# Fitting a nanobody to a helical surface of UPF0235 protein CU100_00970

A surface that mixes greasy and charged side chains poses two problems at once: a binder must cover the nonpolar patches without stranding polar groups away from water. The site considered here, on the Phyllobacterium UPF0235 protein CU100_00970, is such a surface. All structures and effects below are computed, and none comes from a binding measurement.

Target sequence: MALWFREELDGIILFVRLTPRSAKDAIKGIKAAESGRYHLQVRVRAVPEDGKANLALVRLLSKWLDVAVRDMTIVSGATSRLKHIKISGDAEELALKLAALAPPET

Starting nanobody: QVQLVESGGGLVQAGGSLRLSCAASGSISSIKASGWYRQAPGKQRELVATILSSGRINYADSVKGRFTISRDNAKNTVYLQMNSLKPEDTAVYYCRHITREYGRLADYWGQGTQVTVSS

Computed backbone of the complex, before any changes:
């Protein structure tokens, strides 16, 4: 069962922890927060000002998932490191892409 | 009770080829995605190649043009053809099936097969 995203009728909700001002843009893996919720760990070079880090995040995810930027919306946490991102599309296809692309924890 | 078993690994000289196979024992239905992953000593496990039930294929940049993933759905088997092998490809290779069971995604992993590429 995937704990770091949720399937919906018209897409998925992805749970992300964003670290801005990093040395490079990178998808780091899946980790549990203290709350018990799992988040995809993402780093971006962009600063957390004027939406720059959010834009960099969406562009990085778009490249990683091969999904258009226009199909991605930050639906929660625009000013927080913990974000929910709606990705519109075929929910099963997106869920499979996410599950297959992220390495499992051993 | 389903087990995945990799085969086809071994020692090969640089420039050589190997073909990995991953067979499932037992009854496994509704395979939605399959893939190959690898882990070199001291490194994290990384994606090598995936194939979705839709037919969509993805490769890690480091293996594009050299490796080919394929599947035989009748046998619930996934393959990795590895050509032009480099010492950097040395790793334990793991196969994976992702299924939909009772409405949820479920993972099956093999125990791994060693691939060693000598210079």
């Amino acid at each position: 069962m995937a704990l770091w995203f949720r399937e919906e009728l018209d897409g998925i909700i992805l749970f992300v922890r964003l670290t801005p001002r990093s040395a490079k843009d990178a998808i780091k893996g899946i980790k549990a927060a203290e709350s018990g919720r799992y988040h995809l760990q993402v780093r971006v070079r962009a600063v957390p000002e004027d939406g720059k880090a959010n834009l960099a995040l969406v562009r990085l995810l778009s490249k990683w998932l091969d999904v258009a930027v226009r199909d991605m919306t930050i639906v929660s946490g625009a000013t927080s490191r913990l974000k929910h991102i709606k990705i519109s599309g075929d929910a099963e296809e997106l869920a499979l892409k996410l599950a297959a692309l992220a390495p499992p924890e051993t | 009770q389903v087990q995945l078993v990799e085969s086809g690994g071994g020692l090969v000289q640089a420039g050589g080829s190997l073909r990995l196979s991953c067979a499932a024992s037992g009854s496994i239905s509704s395979i939605k995605a399959s893939g190959w992953y690898r882990q070199a000593p001291g490194k994290q496990r990384e994606l090598v190649a995936t194939i979705l039930s839709s037919g969509r294929i993805n490769y890690a940049d480091s293996v594009k043009g050299r490796f080919t993933i394929s599947r035989d759905n009748a046998k619930n088997t996934v393959y990795l053809q590895m050509n032009s092998l480099k010492p950097e490809d040395t790793a334990v290779y793991y196969c994976r099936h992702i299924t939909r069971e009772y409405g949820r995604l479920a993972d099956y992993w093999g125990q791994g097969t060693q691939v060693t590429v000598s210079s």

Numbering runs sequentially along each chain rather than following an antibody scheme. The nanobody lies against a target helix bearing acidic E92 and E93, basic K97, and nonpolar A95, L96, A99, A100 and L101. Each step swaps nanobody residues in the baseline, the best design so far.

## Step 1: I98Y and R104F

In CDR3, I98 rests against target A99 and A100, and R104 against target M1. The predicted result of making both aromatic is a large loss of binding. The variant finds no reliable docking position, so contacts cannot explain the loss or assign it to either swap. Both are dropped.

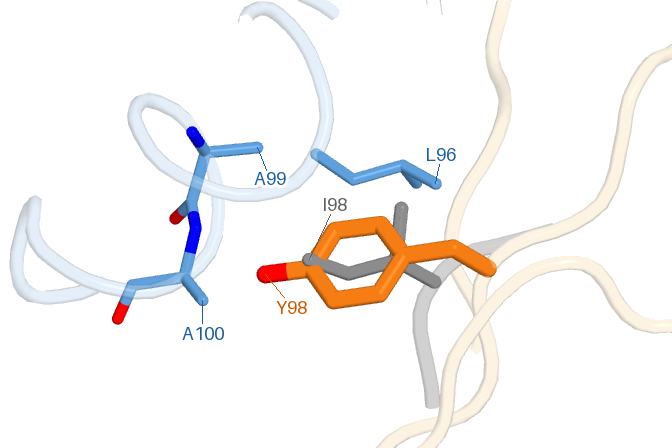
I98Y near target L96, A99 and A100, with the old side chain gray, the new one orange and target residues blue, as in all close-ups. In every panel, a dashed line is a polar contact in that particular model; the text follows the consensus of the predictions, so the two can differ.

## Step 2: K32Y and T50E

K32 in CDR1 lies against target E92 and L96, while T50 in CDR2 touches target A100. According to the model, this pair greatly decreases binding. Again no dependable pose emerges. A carboxylate facing alanine may be costly, but the swaps are not separated, and neither is kept.

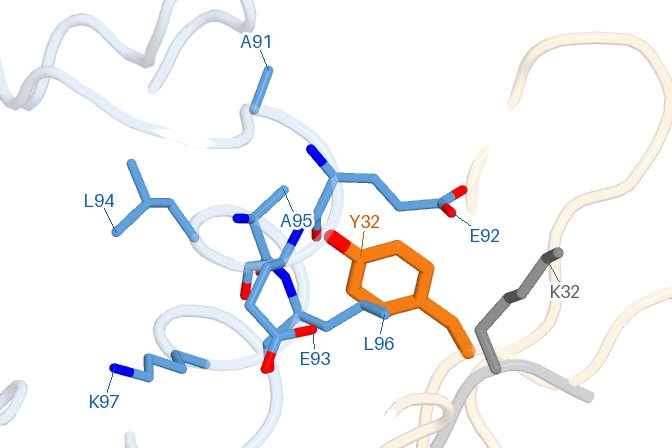
K32Y near target E92, E93 and L96, with the variant superimposed on the earlier design's pose.

## Step 3: K32A and S53Y

K32 contacts target E92 and L96, and S53 in CDR2 only grazes L96. The variant is predicted to bind worse than the baseline. Both new residues touch L96, but position 32 loses E92 and nanobody R104 leaves M1. Removing a lysine beside a glutamate could contribute, although the tyrosine may too. The pair is discarded.

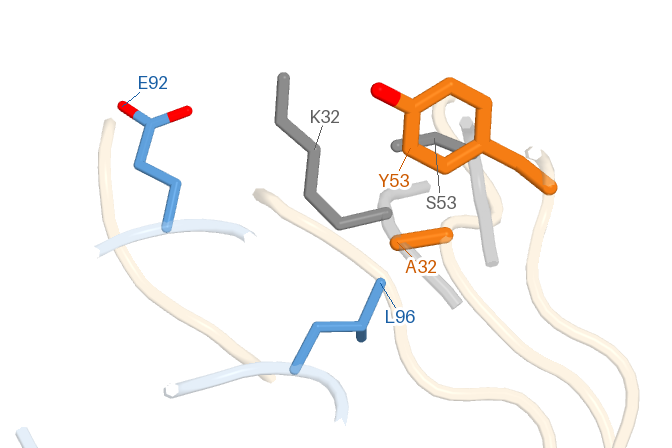
K32A and S53Y with target E92 and L96.

## Step 4: A33L and N58R

A33 in CDR1 hardly reaches target L96, and N58 in CDR2 just brushes target L101. Incorporating both swaps is expected to boost affinity.

L33 now packs against L96, while R58 lies on L101 and hydrogen bonds to the backbone of target W64. Nanobody K32 gains a salt bridge to E92, though S54 loses its hydrogen bond to E93 and nearby packing rearranges. Longer side chains plausibly close gaps, but the credit cannot be divided. The pair enters the baseline.

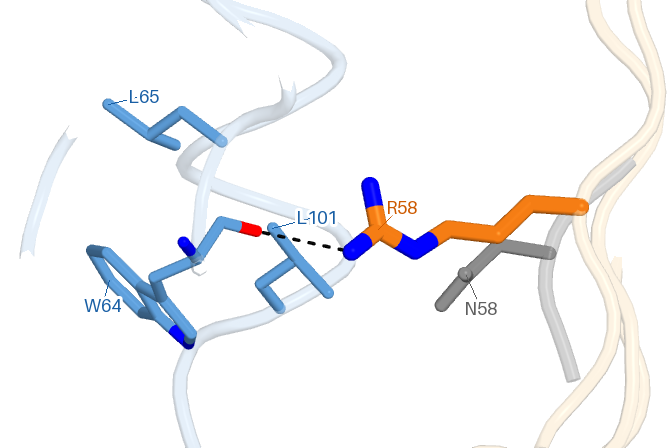
N58R with target W64, L65 and L101.

## Step 5: I98Y

In the new baseline, CDR3 residue I98 sits against target L96. With tyrosine here, modelled binding is essentially unchanged. Y98 touches L96 and A99, but the nanobody shifts, gaining nonpolar contacts through L33 and L47 while losing the R100 salt bridge to target E92. These changes may cancel, and I98 stays. The tolerance casts suspicion on R104F in step 1, although the background differs.

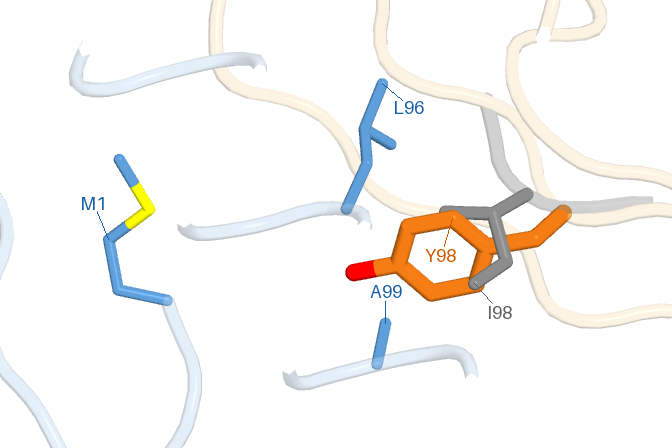
I98Y with target M1, L96 and A99.

## Step 6: L105Y

L105 in CDR3 contacts target M1, A95 and L96. The prediction for L105Y is a gain in binding. Tyrosine keeps M1 and reaches E7, on a target strand, both packing against it and forming a hydrogen bond. A nonpolar ring tipped with a hydroxyl probably suits this boundary between methionine and glutamate. Y105 is carried forward.

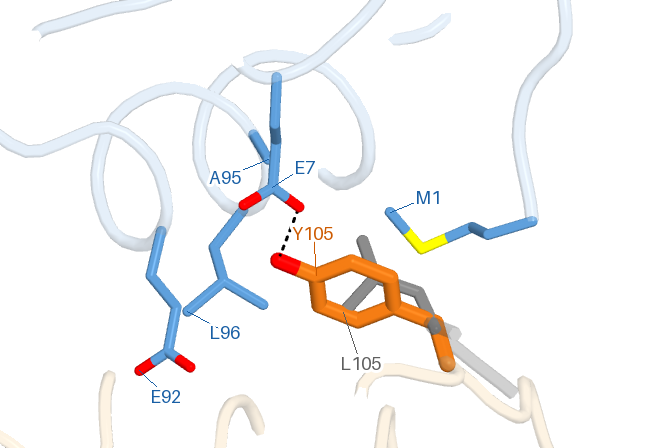
L105Y with target M1, E7, E92, A95 and L96.

## Step 7: I98G

I98 now touches target M1 as well as L96. According to the model, glycine here decreases binding. G98 makes no lasting contact; nanobody L33 also loses L96 and K32 loses E92, despite new packing around target A99 and A100. Since isoleucine and tyrosine both serve, the position appears to need bulk, though glycine may also loosen the loop. I98 is retained.

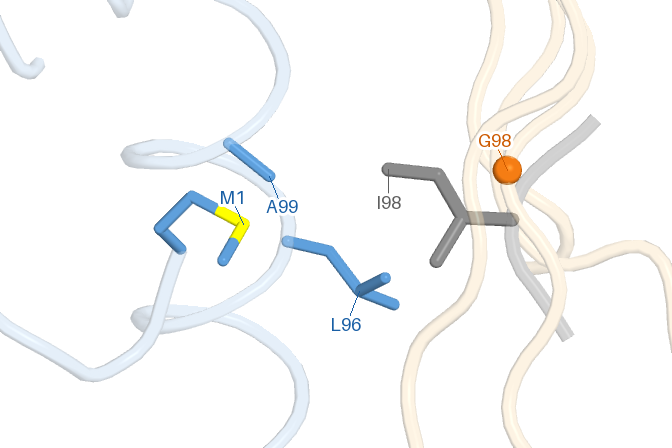
I98G with target M1, L96 and A99.

## Step 8: R100G

R100 in CDR3 forms salt bridges with target E7 and E92. The glycine variant is predicted to bind less well than the baseline. Both bridges vanish, nanobody Y105 turns its hydrogen bond from E7 to E92, and L52 loses target L96. The acidic patch probably needs a polar partner at this position, so R100 remains.

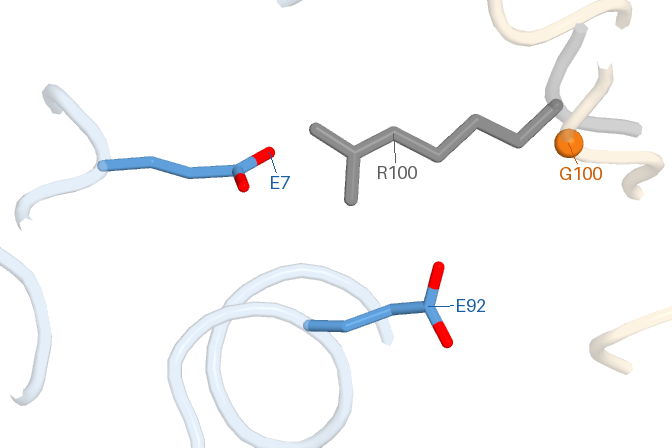
R100G with target E7 and E92.

## Step 9: R100H

This swap replaces the same arginine bridging target E7 and E92. Incorporating histidine is expected to leave affinity about the same. H100 packs against E92 and hydrogen bonds to it, while nanobody K32 loses its salt bridge there. Taken with the glycine result, this suggests that a hydrogen-bonding side chain can suffice without a full positive charge. The baseline keeps arginine.

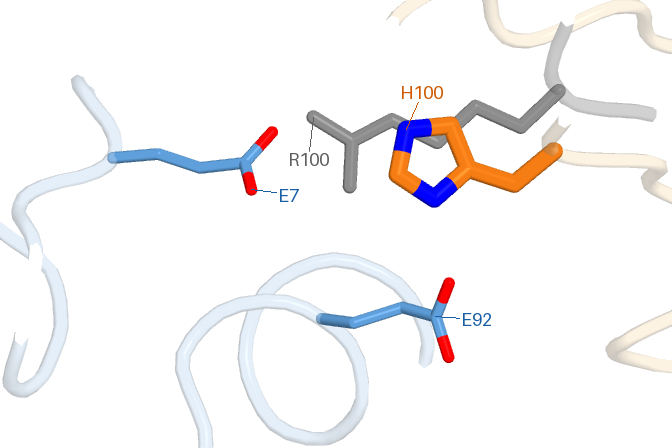
R100H with target E7 and E92.

## Step 10: T50D

T50 in CDR2 now makes only a glancing contact with target A100. With aspartate, modelled binding is greatly weakened. D50 finds no steady partner and the pose moves. Nanobody R96 and I98 pick up A100, but framework residues Y37 and L47 lose it, and L33 leaves L96. The likely cost is a charge sheltered from water beside a nonpolar surface, consistent with T50E in step 2. Threonine stays.

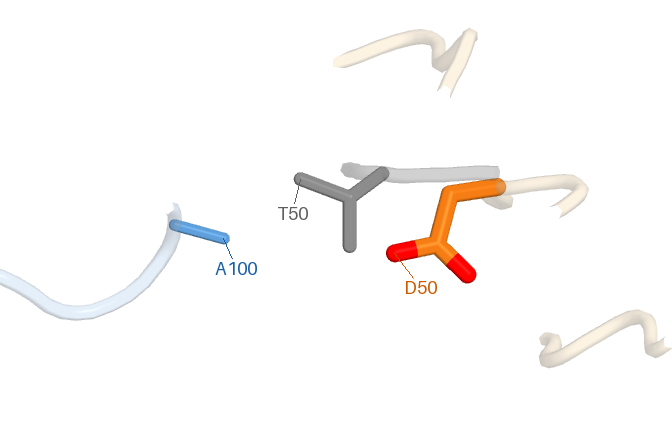
T50D with target A100.

## Step 11: R58M

R58 in CDR2 hydrogen bonds to the target W64 backbone and packs against L101. The prediction for methionine is no real change in binding. M58 merely skims K97 and A100, and nanobody L47 loses A100. The arginine's contacts apparently contribute little net energy, but with no advantage to the swap, R58 stays.

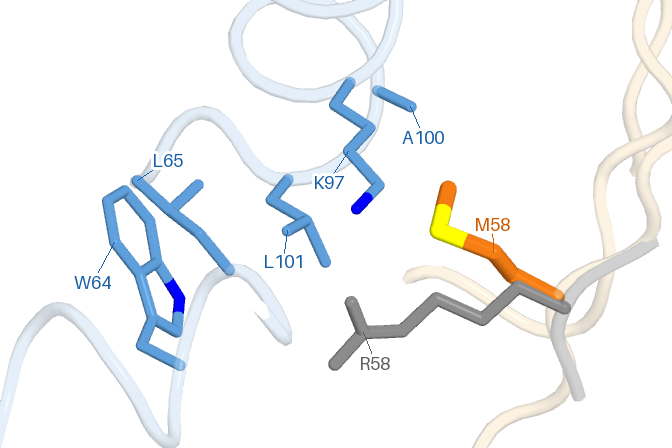
R58M with target W64, L65, K97, A100 and L101.

## Step 12: R96Y

R96, at the base of CDR3, hydrogen bonds to the backbone of target A99. According to the model, R96Y sharply decreases binding. Y96 instead packs against target P103, as do nanobody Y37 and W109, while R58 loses L101. Arginine probably satisfies an exposed carbonyl near the helix end in a way the stiffer tyrosine cannot. The swap is set aside.

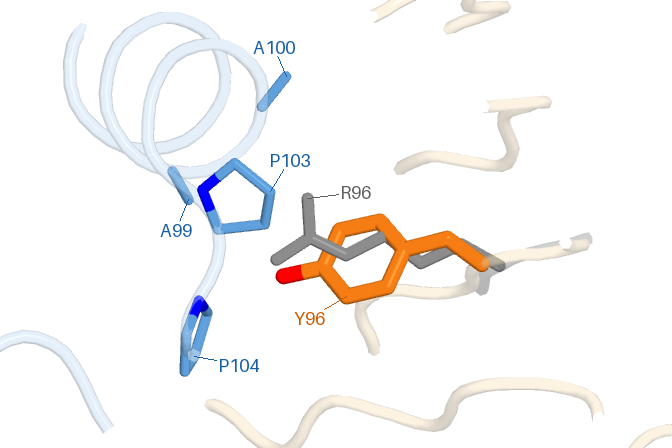
R96Y with target A99, A100, P103 and P104.

## Step 13: R58L

Leucine now replaces the CDR2 arginine that contacts target W64 and L101. This variant is predicted to bind much like the baseline. L58 has no persistent target contact, and nanobody L47 again loses A100. Position 58 thus seems permissive, which hints that A33L mattered more in step 4. R58 is kept.

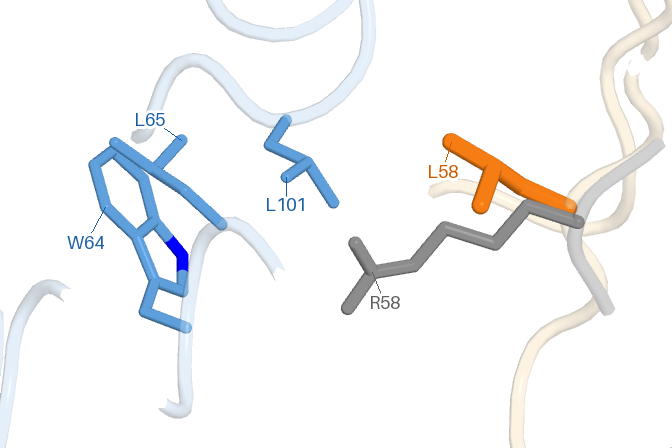
R58L with target W64, L65 and L101.

## Step 14: R58N and Y105L

Both swaps restore starting residues, removing R58 from target W64 and L101, and Y105 from M1 and E7. Incorporating them is expected to reduce affinity. N58 makes no steady contact, while L105 returns to M1, A95 and L96. Given step 6 and the tolerance at position 58, losing the tyrosine is the likelier cause. Neither reversal is adopted.

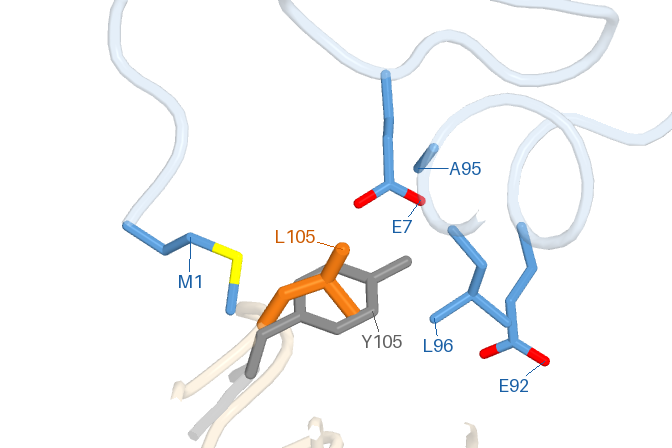
Y105L with target M1, E7, E92, A95 and L96.

## Step 15: R56W

R56 in CDR2 packs against target E93 and forms a salt bridge with it. With tryptophan, modelled binding improves.

W56 gives up E93 to pack against D66, K97 and L101, and it hydrogen bonds to D66. Nanobody L33 and T50 gain contact with target A100 as L47 loses it. The indole probably suits this mixed patch by covering leucine and the lysine's hydrocarbon stem while offering its NH to the aspartate. It also removes a positive charge that lay near K97 in the starting design. W56 joins the baseline.

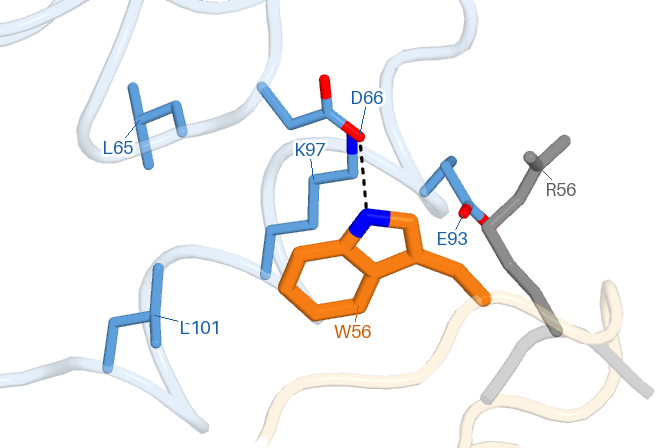
R56W with target L65, D66, E93, K97 and L101.

## Step 16: T50W and S54N

In CDR2, T50 packs against target A100 and S54 hydrogen bonds to target E93. The prediction for this pair is a large loss of binding. W50 contacts K97 and A100, N54 scarcely reaches E93, and nanobody W56 loses its D66 hydrogen bond and L101 packing. Crowding between the tryptophans is plausible, but the lost serine bond could also matter. Both swaps are dropped.

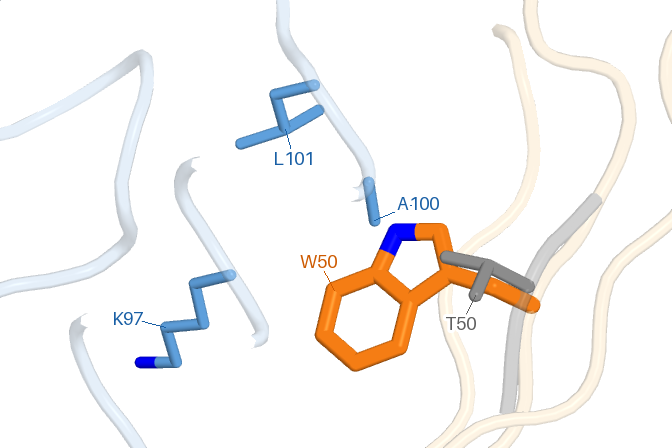
T50W with target K97, A100 and L101.

## The resulting design and its target

The best design is that of step 15, carrying A33L, R56W, N58R and L105Y. It is predicted to bind far better than the starting nanobody, with a confidently modelled interface.

Final nanobody: QVQLVESGGGLVQAGGSLRLSCAASGSISSIKLSGWYRQAPGKQRELVATILSSGWIRYADSVKGRFTISRDNAKNTVYLQMNSLKPEDTAVYYCRHITREYGRYADYWGQGTQVTVSS

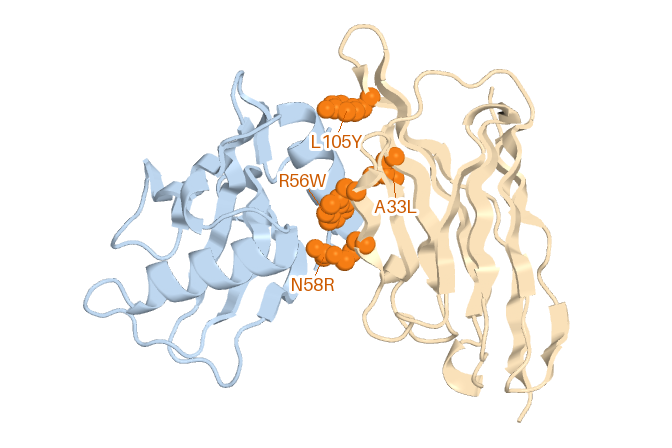
The final complex, with the target pale blue, the nanobody pale orange and side chains that differ from the start as orange spheres.

The predictions favor nonpolar cover for target L96 and A100, supplied by nanobody L33, L52 and I98, with a small, uncharged threonine at position 50. Nanobody R96 and Y37 anchor the backbone of target A99 and A100.

At the edges, they favor aromatics that also donate hydrogen bonds: W56 for target D66, K97 and L101, and Y105 for target M1 and E7. Target E92 is served by nanobody K32 and by arginine or histidine at position 100, and target E93 by S54. Nanobody position 58 accepts arginine, methionine or leucine.

The predictions argue against an acid at nanobody position 50, glycine at 98 or 100, and tyrosine at 96. Tryptophan at 50 is also suspect, although it appears only alongside another swap.